# Nanobody substitutions against a DUF2789 domain-containing protein

The target is a DUF2789 domain-containing protein from Pseudomonadota.

Target sequence: MDTATRDLNTLFDQLGLASSDHDIEDFIHQHGGTLADSMHLHQAPFWNESQSKFLVEAVREDAEWAETVDTLSALLRH

Starting nanobody, numbered sequentially: QVQLVETGGGLVQAGGSLRLSCAASGNIDSINVMGWFRQAPGKQRELVAAITRGRFKLYADSVKGRFTISRDNTKGSVYLQMNSLKPEDTAVYYCAATVFGGGRSIFRYWGRGTQVTVSS

Backbone model:
């Protein structure tokens, strides 16, 4: 049983983004610092509409996605 | 409900190595991302490295290839191996952690810092 199906790599794949560790690192470096402390991750300007909608639904409806979205949020806000 | 304590700082010559350790106590199961930040005199605090529970690692460009972050999720410990140290690495190094926070997680918990001084 693969219990890690809701990780960063899978999240990026679901968002339609390049999803290797290197791709994720590049994304964070490209967009890091653009996410205001008061802004939810789904509100960031670099998402398209379907990406933003997926993030809202994932956090609301799936505790395992909520953990991974939190991880990405933290990495982007540093 | 989380406390972080850094050890391993000190004085070292350029080209040398140091290993920083950070121990978490309290509600360590709530910790999500752990990382190291540094602040040199007259500069803003900057991220050095971060590591997720799934062991994804993020490094500042200035330290890639020289520094390695690692983590023991069971102990709530995070480590920074610093090799090929340069005088520009001189700073106070802070351990920091996020806790799970519903899509708005930030580095909320910070250690007091440990001084790293690299002499030429």
């Amino acid at each position: 049983m693969d219990t890690a199906t809701r990780d960063l790599n899978t999240l990026f794949d679901q968002l339609g983004l390049a999803s290797s560790d290197h791709d994720i690192e590049d994304f964070i470096h490209q967009h890091g610092g653009t996410l205001a402390d008061s802004m939810h991750l789904h509100q960031a300007p670099f998402w398209n509409e379907s990406q933003s909608k997926f993030l809202v639904e994932a956090v609301r409806e799936d505790a395992e996605w909520a953990e991974t979205v939190d991880t990405l949020s933290a990495l982007l806000r540093h | 409900q989380v406390q972080l304590v850094e050890t391993g700082g000190g004085l070292v010559q350029a080209g040398g190595s140091l290993r920083l350790s950070c121990a978490a106590s309290g509600n360590i199961d709530s910790i999500n991302v752990m990382g190291w930040f540094r602040q040199a005199p007259g500069k803003q605090r900057e991220l050095v490295a971060a590591i997720t529970r799934g062991r994804f690692k993020l490094y500042a460009d200035s330290v890639k290839g020289r520094f390695t972050i690692s983590r023991d999720n069971t102990k709530g410990s995070v480590y920074l191996q610093m090799n090929s140290l340069k005088p520009e690495d001189t700073a106070v190094y802070y351990c920091a952690a996020t806790v799970f926070g519903g899509g708005r997680s930030i580095f909320r918990y910070w250690g007091r810092g440990t001084q790293v001084t690299v002499s030429s």

All structures and binding effects here are computed rather than measured.

## Step 1: G54R+R104T

The binder's Gly54 in CDR2 has no stable contact, while Arg104 in CDR3 touches target Ser38, His40 and Asp70. Predicted binding surpasses that of the start, and this variant becomes the working design.

Arg54 lies against target Asp7 and forms a salt bridge with Glu67, while Thr104 keeps only target Ser38. Positive charge plausibly suits that acidic patch, though the two substitutions are not tested separately.

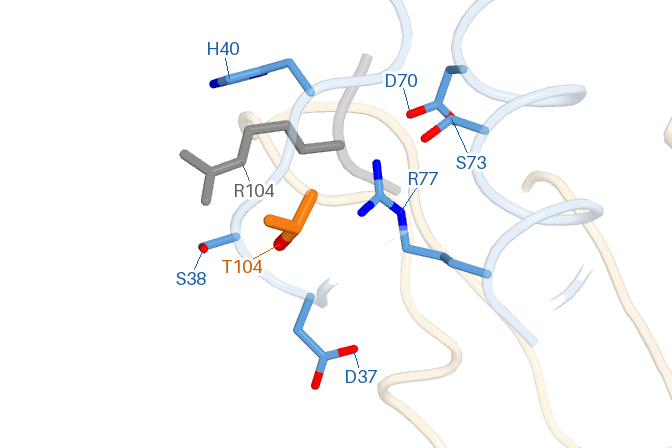
R104T near target Ser38, His40 and Asp70, with the old side chain gray, the new one orange and target residues blue. Dashes in these pictures mark polar contacts in a single prediction; the text follows the consensus of the predictions, so the two can differ.

## Step 2: N32K+L58T+T98D+S105N

The binder's Asn32 in CDR1 hydrogen-bonds to target Asp70 and Thr71, Leu58 in CDR2 rests on target Ile28 and His29, and Thr98 and Ser105 in CDR3 both touch target Ala74. The model estimates sharply diminished binding, so the working design stays.

No reliable binding geometry emerges. Shortening a hydrophobic side chain or placing a charge against alanine could each be costly.

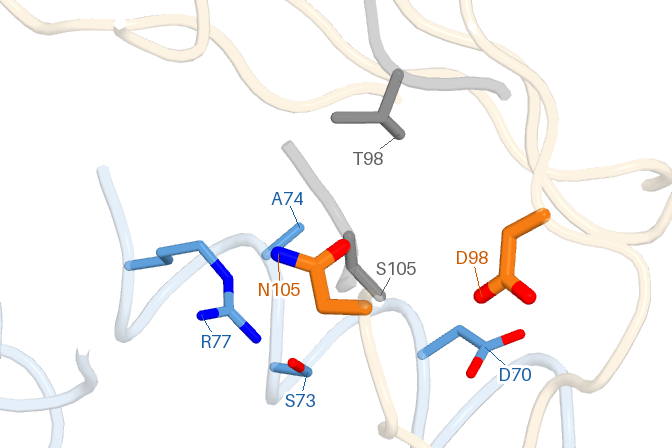
S105N and T98D near target Asp70, Ser73, Ala74 and Arg77.

## Step 3: T104R+I106S

The binder's Thr104 touches target Ser38, and Ile106 grazes target Arg77. The variant is predicted to bind about as well as the working design and is not kept.

Arg104 regains target His40 and Ser106 settles against target Arg77, but binder Ser105 loses its packing with target Ser73 and Ala74. These changes may cancel.

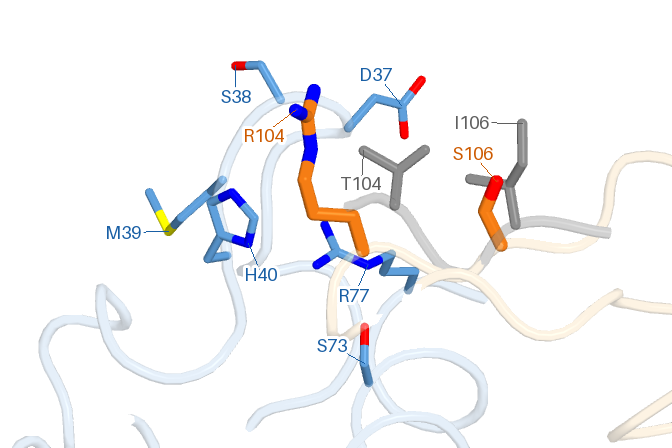
T104R and I106S near target Ser38, His40 and Arg77.

## Step 4: V33L+R54I+G103L

The binder's Val33 touches target Thr71 and Ala74, Arg54 pairs with target Glu67, and the Gly103 backbone hydrogen-bonds to target His40. With these substitutions installed, the nanobody is expected to be an inferior binder, and they are dropped.

Leu103 reaches a largely hydrophobic target pocket including Leu41, Leu55, Val56 and Val59. However, Ile54 gives up the salt bridge and Leu33 shifts to target Leu75, which may outweigh the new packing.

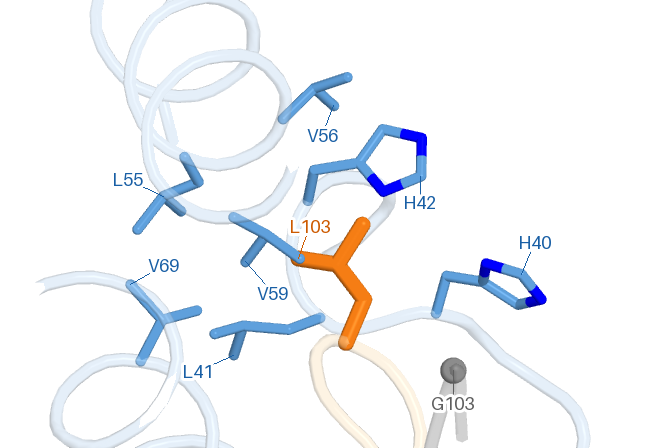
G103L near target Leu41, Leu55, Val56 and Val59, with the old binder overlaid on the new pose.

## Step 5: F56T+F100I+T104R

The binder's Phe56 in CDR2 nestles among target Leu8, Asp21, Ile24, Glu25, Ile28 and Leu75. Its Phe100 and Thr104 touch target Glu67 and Ser38, respectively. The predicted outcome against the working design is a large loss.

Thr56 only brushes target Leu8 and Asn9, whereas Ile100 and Arg104 retain the old partners. Vacating the hydrophobic pocket around the Phe56 ring is a plausible cause, though not an isolated one.

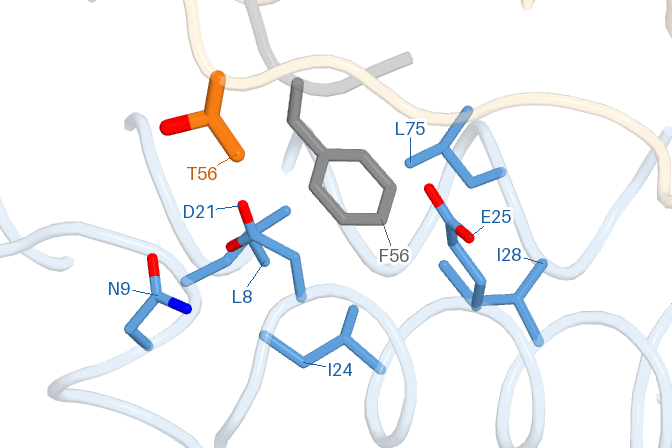
F56T near target Leu8, Ile24, Ile28 and Leu75.

## Step 6: R54T+L58G

The binder's Arg54 contacts target Asp7 and Glu67, and Leu58 covers target Ile28 and His29. This pair yields a much looser binder in the prediction and is discarded.

The model cannot place the variant with confidence. Threonine cannot form a salt bridge and glycine has no side chain to pack, so CDR2 may lose support at both sites.

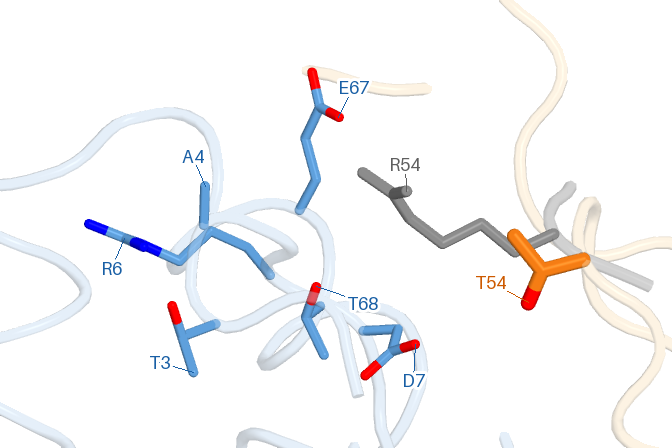
R54T near target Asp7 and Glu67.

## Step 7: Y59P+V99I+F100N

The binder's Tyr59 and Val99 graze target His29 and Asp70, respectively, and Phe100 leans on target Glu67. Predicted binding resembles that of the working design, which stays.

The Pro59 backbone hydrogen-bonds to target His29, while Ile99 and Asn100 make little contact. Binder Arg53 replaces Arg54 as the partner of target Glu67, which may preserve the charge attraction.

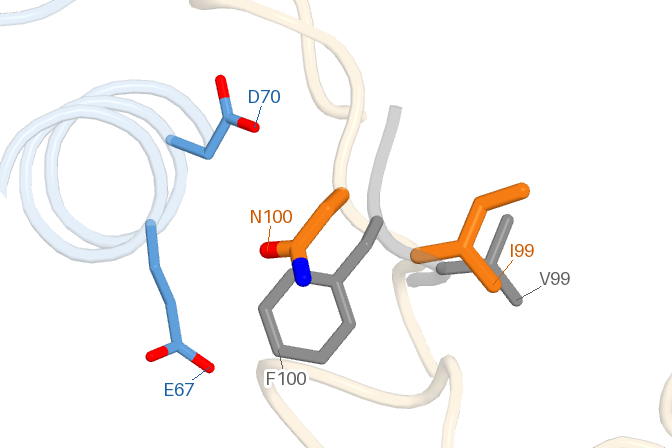
F100N and V99I near target Glu67 and Asp70.

## Step 8: N32D+I106E

The binder's Asn32 hydrogen-bonds to target Asp70 and Thr71, and Ile106 hardly reaches target Arg77. The model estimates essentially unchanged binding, and neither substitution is kept.

Asp32 retains the bond to target Thr71 but sits near the like charge of Asp70, while Glu106 finds no lasting partner. Binder Arg54 switches to target Glu64, and such rearrangements may absorb the repulsion.

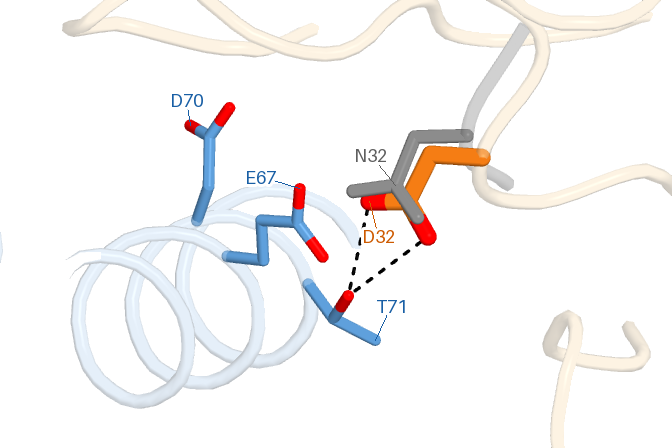
N32D near target Glu67, Asp70 and Thr71.

## Step 9: G103Y+F107A

The binder's Gly103 bonds through its backbone to target His40, and Phe107 skims target Ala74 and His78. The variant and the working design bind about equally in the model, so nothing is carried forward.

Tyr103 contacts target His40, Val59 and Val69 and hydrogen-bonds to His42, while binder Ser105 loses its bond to target Asp70. There seems to be room at 103, but filling it does not guarantee a gain.

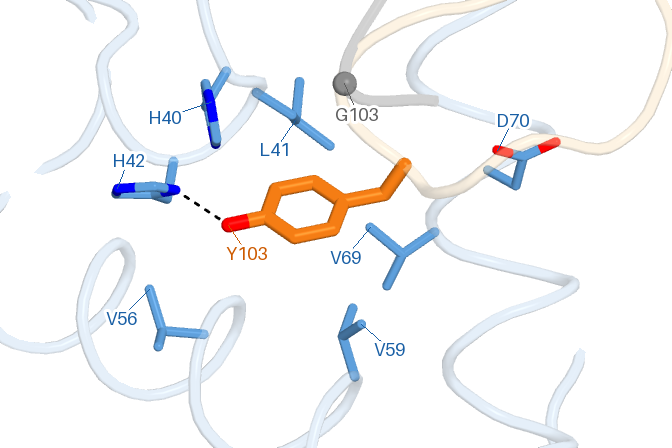
G103Y near target His40, His42, Val59 and Val69, with the old binder overlaid on the new pose.

## Step 10: N32M+F56H

The binder's Asn32 bonds to target Asp70 and Thr71, and Phe56 fills its hydrophobic pocket. With both replaced, the nanobody is expected to be far inferior to the working design.

The pose shifts, leaving Met32 on target Glu67 and His56 on target Asp7. The more polar histidine ring may suit the pocket poorly, although the lost Asn32 bonds could contribute.

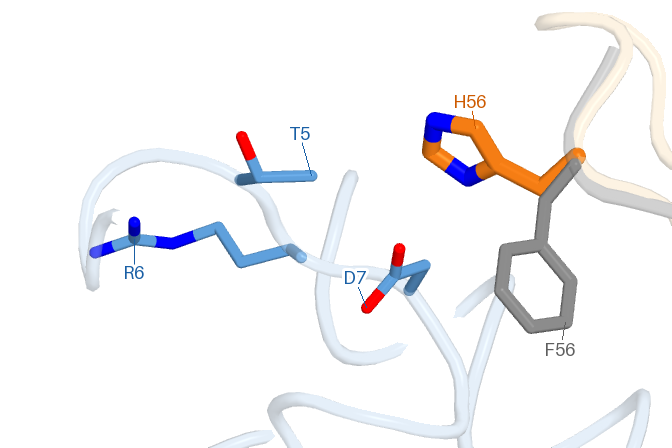
F56H near target Thr5, Arg6 and Asp7, with the old binder overlaid on the new pose.

## Step 11: N32S+V33T+F100K+F107Y

The binder's Asn32, Val33 and Phe100 line the target helix from Glu67 to Ala74, with Phe107 in light contact nearby. The computed outcome is a large loss, and the working design stands.

No trustworthy pose results, so contacts cannot explain the drop.

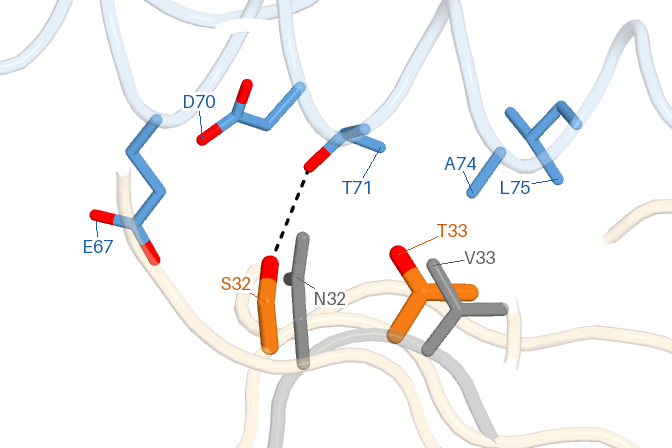
N32S and V33T near target Asp70, Thr71 and Ala74.

## Step 12: R54A+F56V+F100D

The binder's Arg54 and Phe100 both contact target Glu67, while Phe56 occupies its pocket. These substitutions are predicted to yield a much looser binder and are dropped.

The geometry is uncertain. Valine probably underfills the pocket, and the binder becomes more negative opposite an acidic surface.

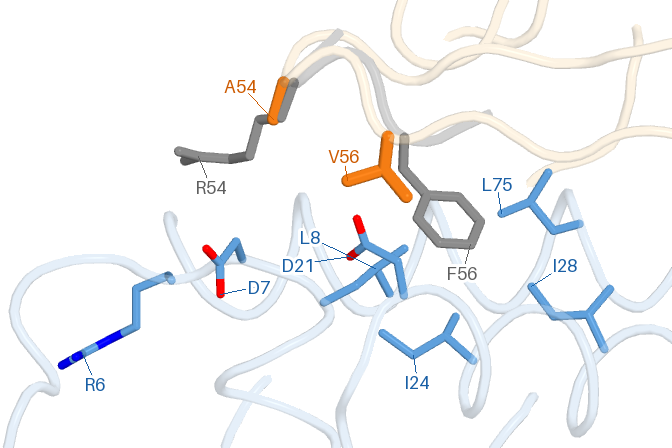
F56V and R54A near target Asp7, Leu8, Ile24 and Ile28.

## Step 13: A50Q+F56A+Y59N+S105R

The binder's Ala50 and Tyr59 lightly touch target Leu75 and His29, Phe56 sits in its pocket, and Ser105 meets target Asp70, Ser73 and Ala74. Predicted binding trails far behind that of the working design.

The model finds no dependable pose. Removing the ring or crowding the target helix with arginine could each be responsible.

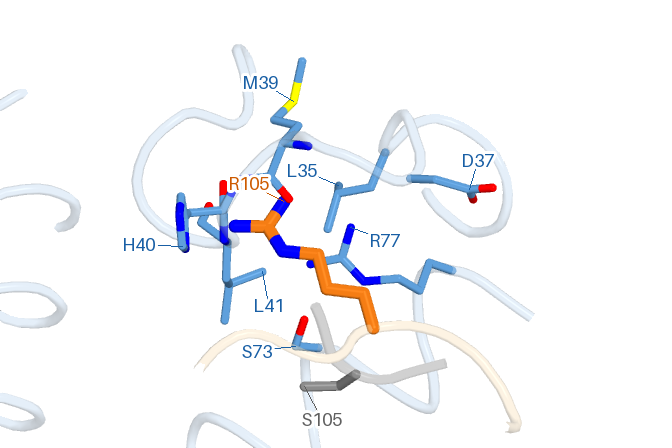
S105R near target Met39, His40, Ser73 and Arg77, with the variant overlaid on the earlier design's pose.

## Step 14: N32I+G102S+T104R+S105A

The binder's Asn32 and Ser105 hydrogen-bond to target Asp70, Thr104 touches target Ser38, and Gly102 has no consistent partner. The model estimates boosted binding, and all four substitutions enter the working design.

Ile32 rests on target Asp70, and Ser102, Arg104 and Ala105 all bond to that residue through their backbones. Ala105 also bonds to target Ser73, Ala74 and Arg77. CDR3 appears better seated, though no single substitution can be credited.

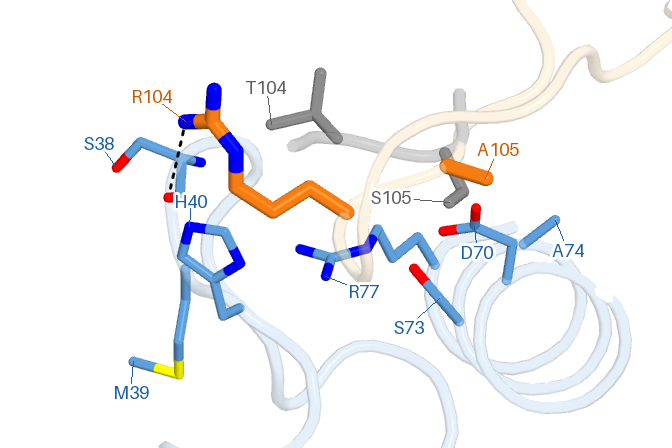
S105A and T104R near target Ser38, His40, Asp70, Ser73 and Arg77.

## Step 15: G103K+I106S

The binder's Gly103 now makes backbone bonds to target Leu41 and Asp70, while Ile106 grazes target Ala74 and Arg77. The variant is predicted to bind tighter than the working design and replaces it.

Ser106 lies against target Arg77, but Lys103 only brushes target His40 and some CDR3 backbone bonds disappear. Elsewhere, binder Phe56 gains contact with target Ile28. These mixed changes do not clearly explain the gain.

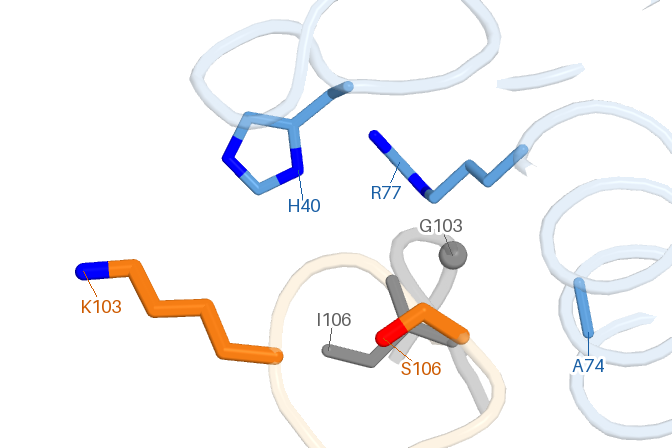
G103K and I106S near target His40, Ala74 and Arg77, with the old binder overlaid on the new pose.

## Step 16: F100R+G101Y+K103E

The binder's Phe100 covers target Ala66, Glu67 and Asp70, the Gly101 backbone bonds to target Asp70, and Lys103 skims target His40. With these substitutions installed, the nanobody is expected to be a superior binder, and it becomes the working design.

Arg100 forms a salt bridge with target Asp70, and Tyr101 keeps the backbone bond. Glu103 tucks against target His40, Leu41, His42 and Val69, hydrogen-bonding to His42 and the nearby backbone. Charge pairing and this polar network may both help.

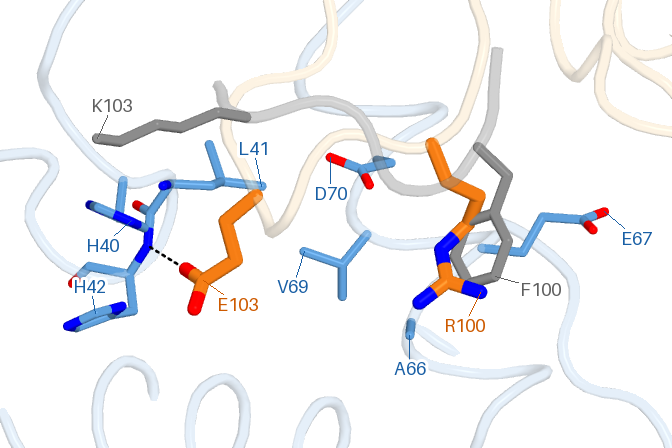
K103E and F100R near target His40, Leu41, His42 and Asp70, with the old binder overlaid on the new pose.

## Step 17: F56L+E103D

The binder's Phe56 fills its pocket, and Glu103 grips target His40 through His42. The predicted outcome is a large loss, so the working design stays.

Leu56 reaches only target Leu8 and Asp21. Asp103 keeps much of the polar network but loses target Val69 and Ser73. Both substitutions look conservative, suggesting that shape and reach matter at one or both sites.

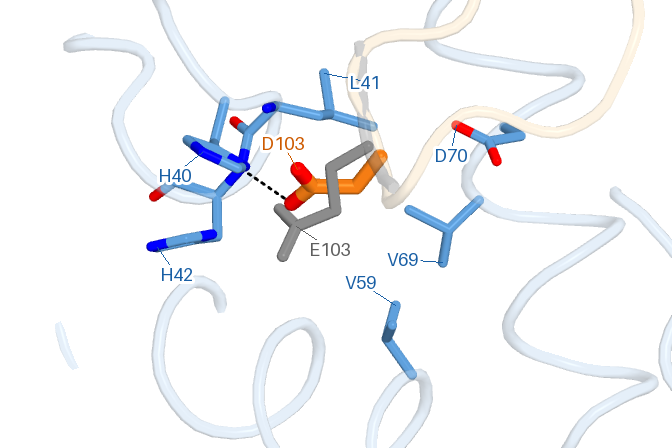
E103D near target His40, Leu41, His42 and Val69.

## Step 18: Y101D+S102G

The binder's Tyr101 and Ser102 both bond to target Asp70 through their backbones. The pair yields a binder modelled as equivalent to the working design and is not kept.

Both bonds survive, probably because they need no particular side chain. Binder Arg54 and Arg100 lose their salt bridges at little apparent cost.

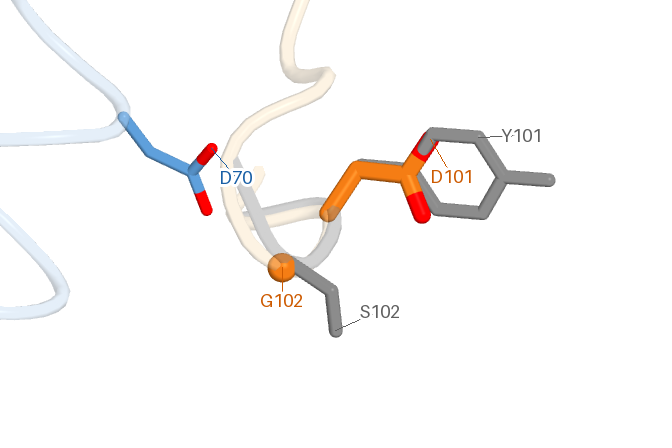
S102G and Y101D near target Asp70.

## Step 19: V33A+R53F

The binder's Val33 touches target Thr71, and Arg53 in CDR2 forms a salt bridge with target Glu67. Predicted binding trails that of the working design, which is retained.

Neither Ala33 nor Phe53 holds a stable contact. Lost packing, lost charge pairing or both probably explain the decline.

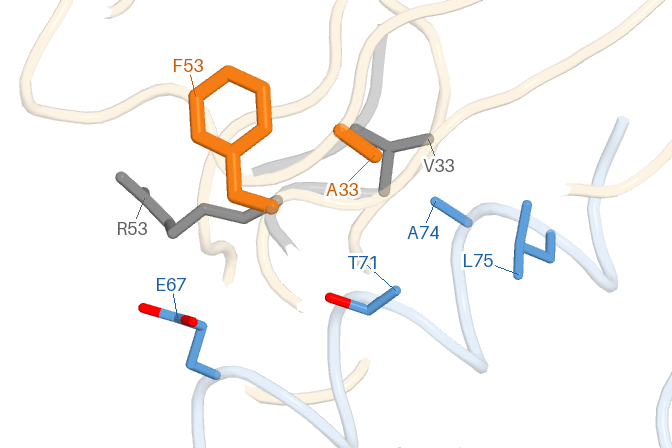
V33A and R53F near target Glu67 and Thr71.

## The resulting design and what the target wants

The best design comes from step 16 and is predicted to bind far better than the start. It carries N32I+G54R+F100R+G101Y+G102S+G103E+S105A+I106S, with position 104 back at its original arginine.

Final sequence: QVQLVETGGGLVQAGGSLRLSCAASGNIDSIIVMGWFRQAPGKQRELVAAITRRRFKLYADSVKGRFTISRDNTKGSVYLQMNSLKPEDTAVYYCAATVRYSERASFRYWGRGTQVTVSS

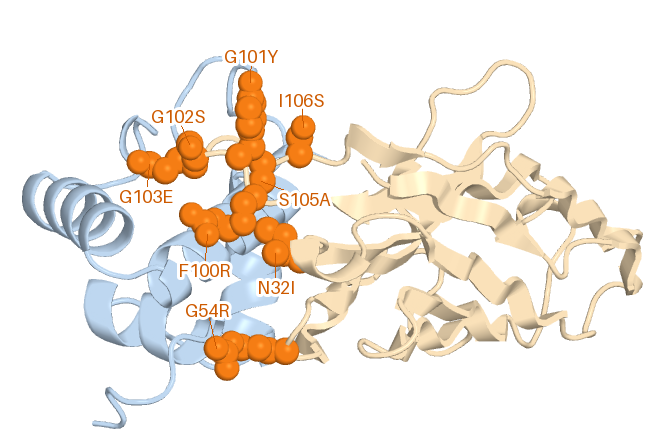
The final complex, with the target pale blue, the binder pale orange and side chains that differ from the start as orange spheres.

The predictions favor a hydrophobic anchor in CDR2, with binder Phe56 among target Leu8, Ile24, Ile28 and Leu75, and binder Leu58 alongside. Every variant replacing either is predicted to bind far worse, although each also carries other substitutions.

They also favor positive charge facing target Glu64, Glu67 and Asp70, supplied by binder Arg54, Arg53 and Arg100, even though individual salt bridges come and go. In CDR3, the favored arrangement puts Glu103 against target His40 through His42, has small residues at 105 and 106, and bonds the loop's backbone to target Asp70, Ser73 and Arg77. Binder positions 101 and 102 appear more tolerant.

On this evidence, avoid shrinking the binder's Phe56 or Leu58, and be wary of replacing Val33, Arg53 or Arg54, since every variant that does so loses predicted binding. Extra bulk at 103 is no sure gain, even when it adds contacts.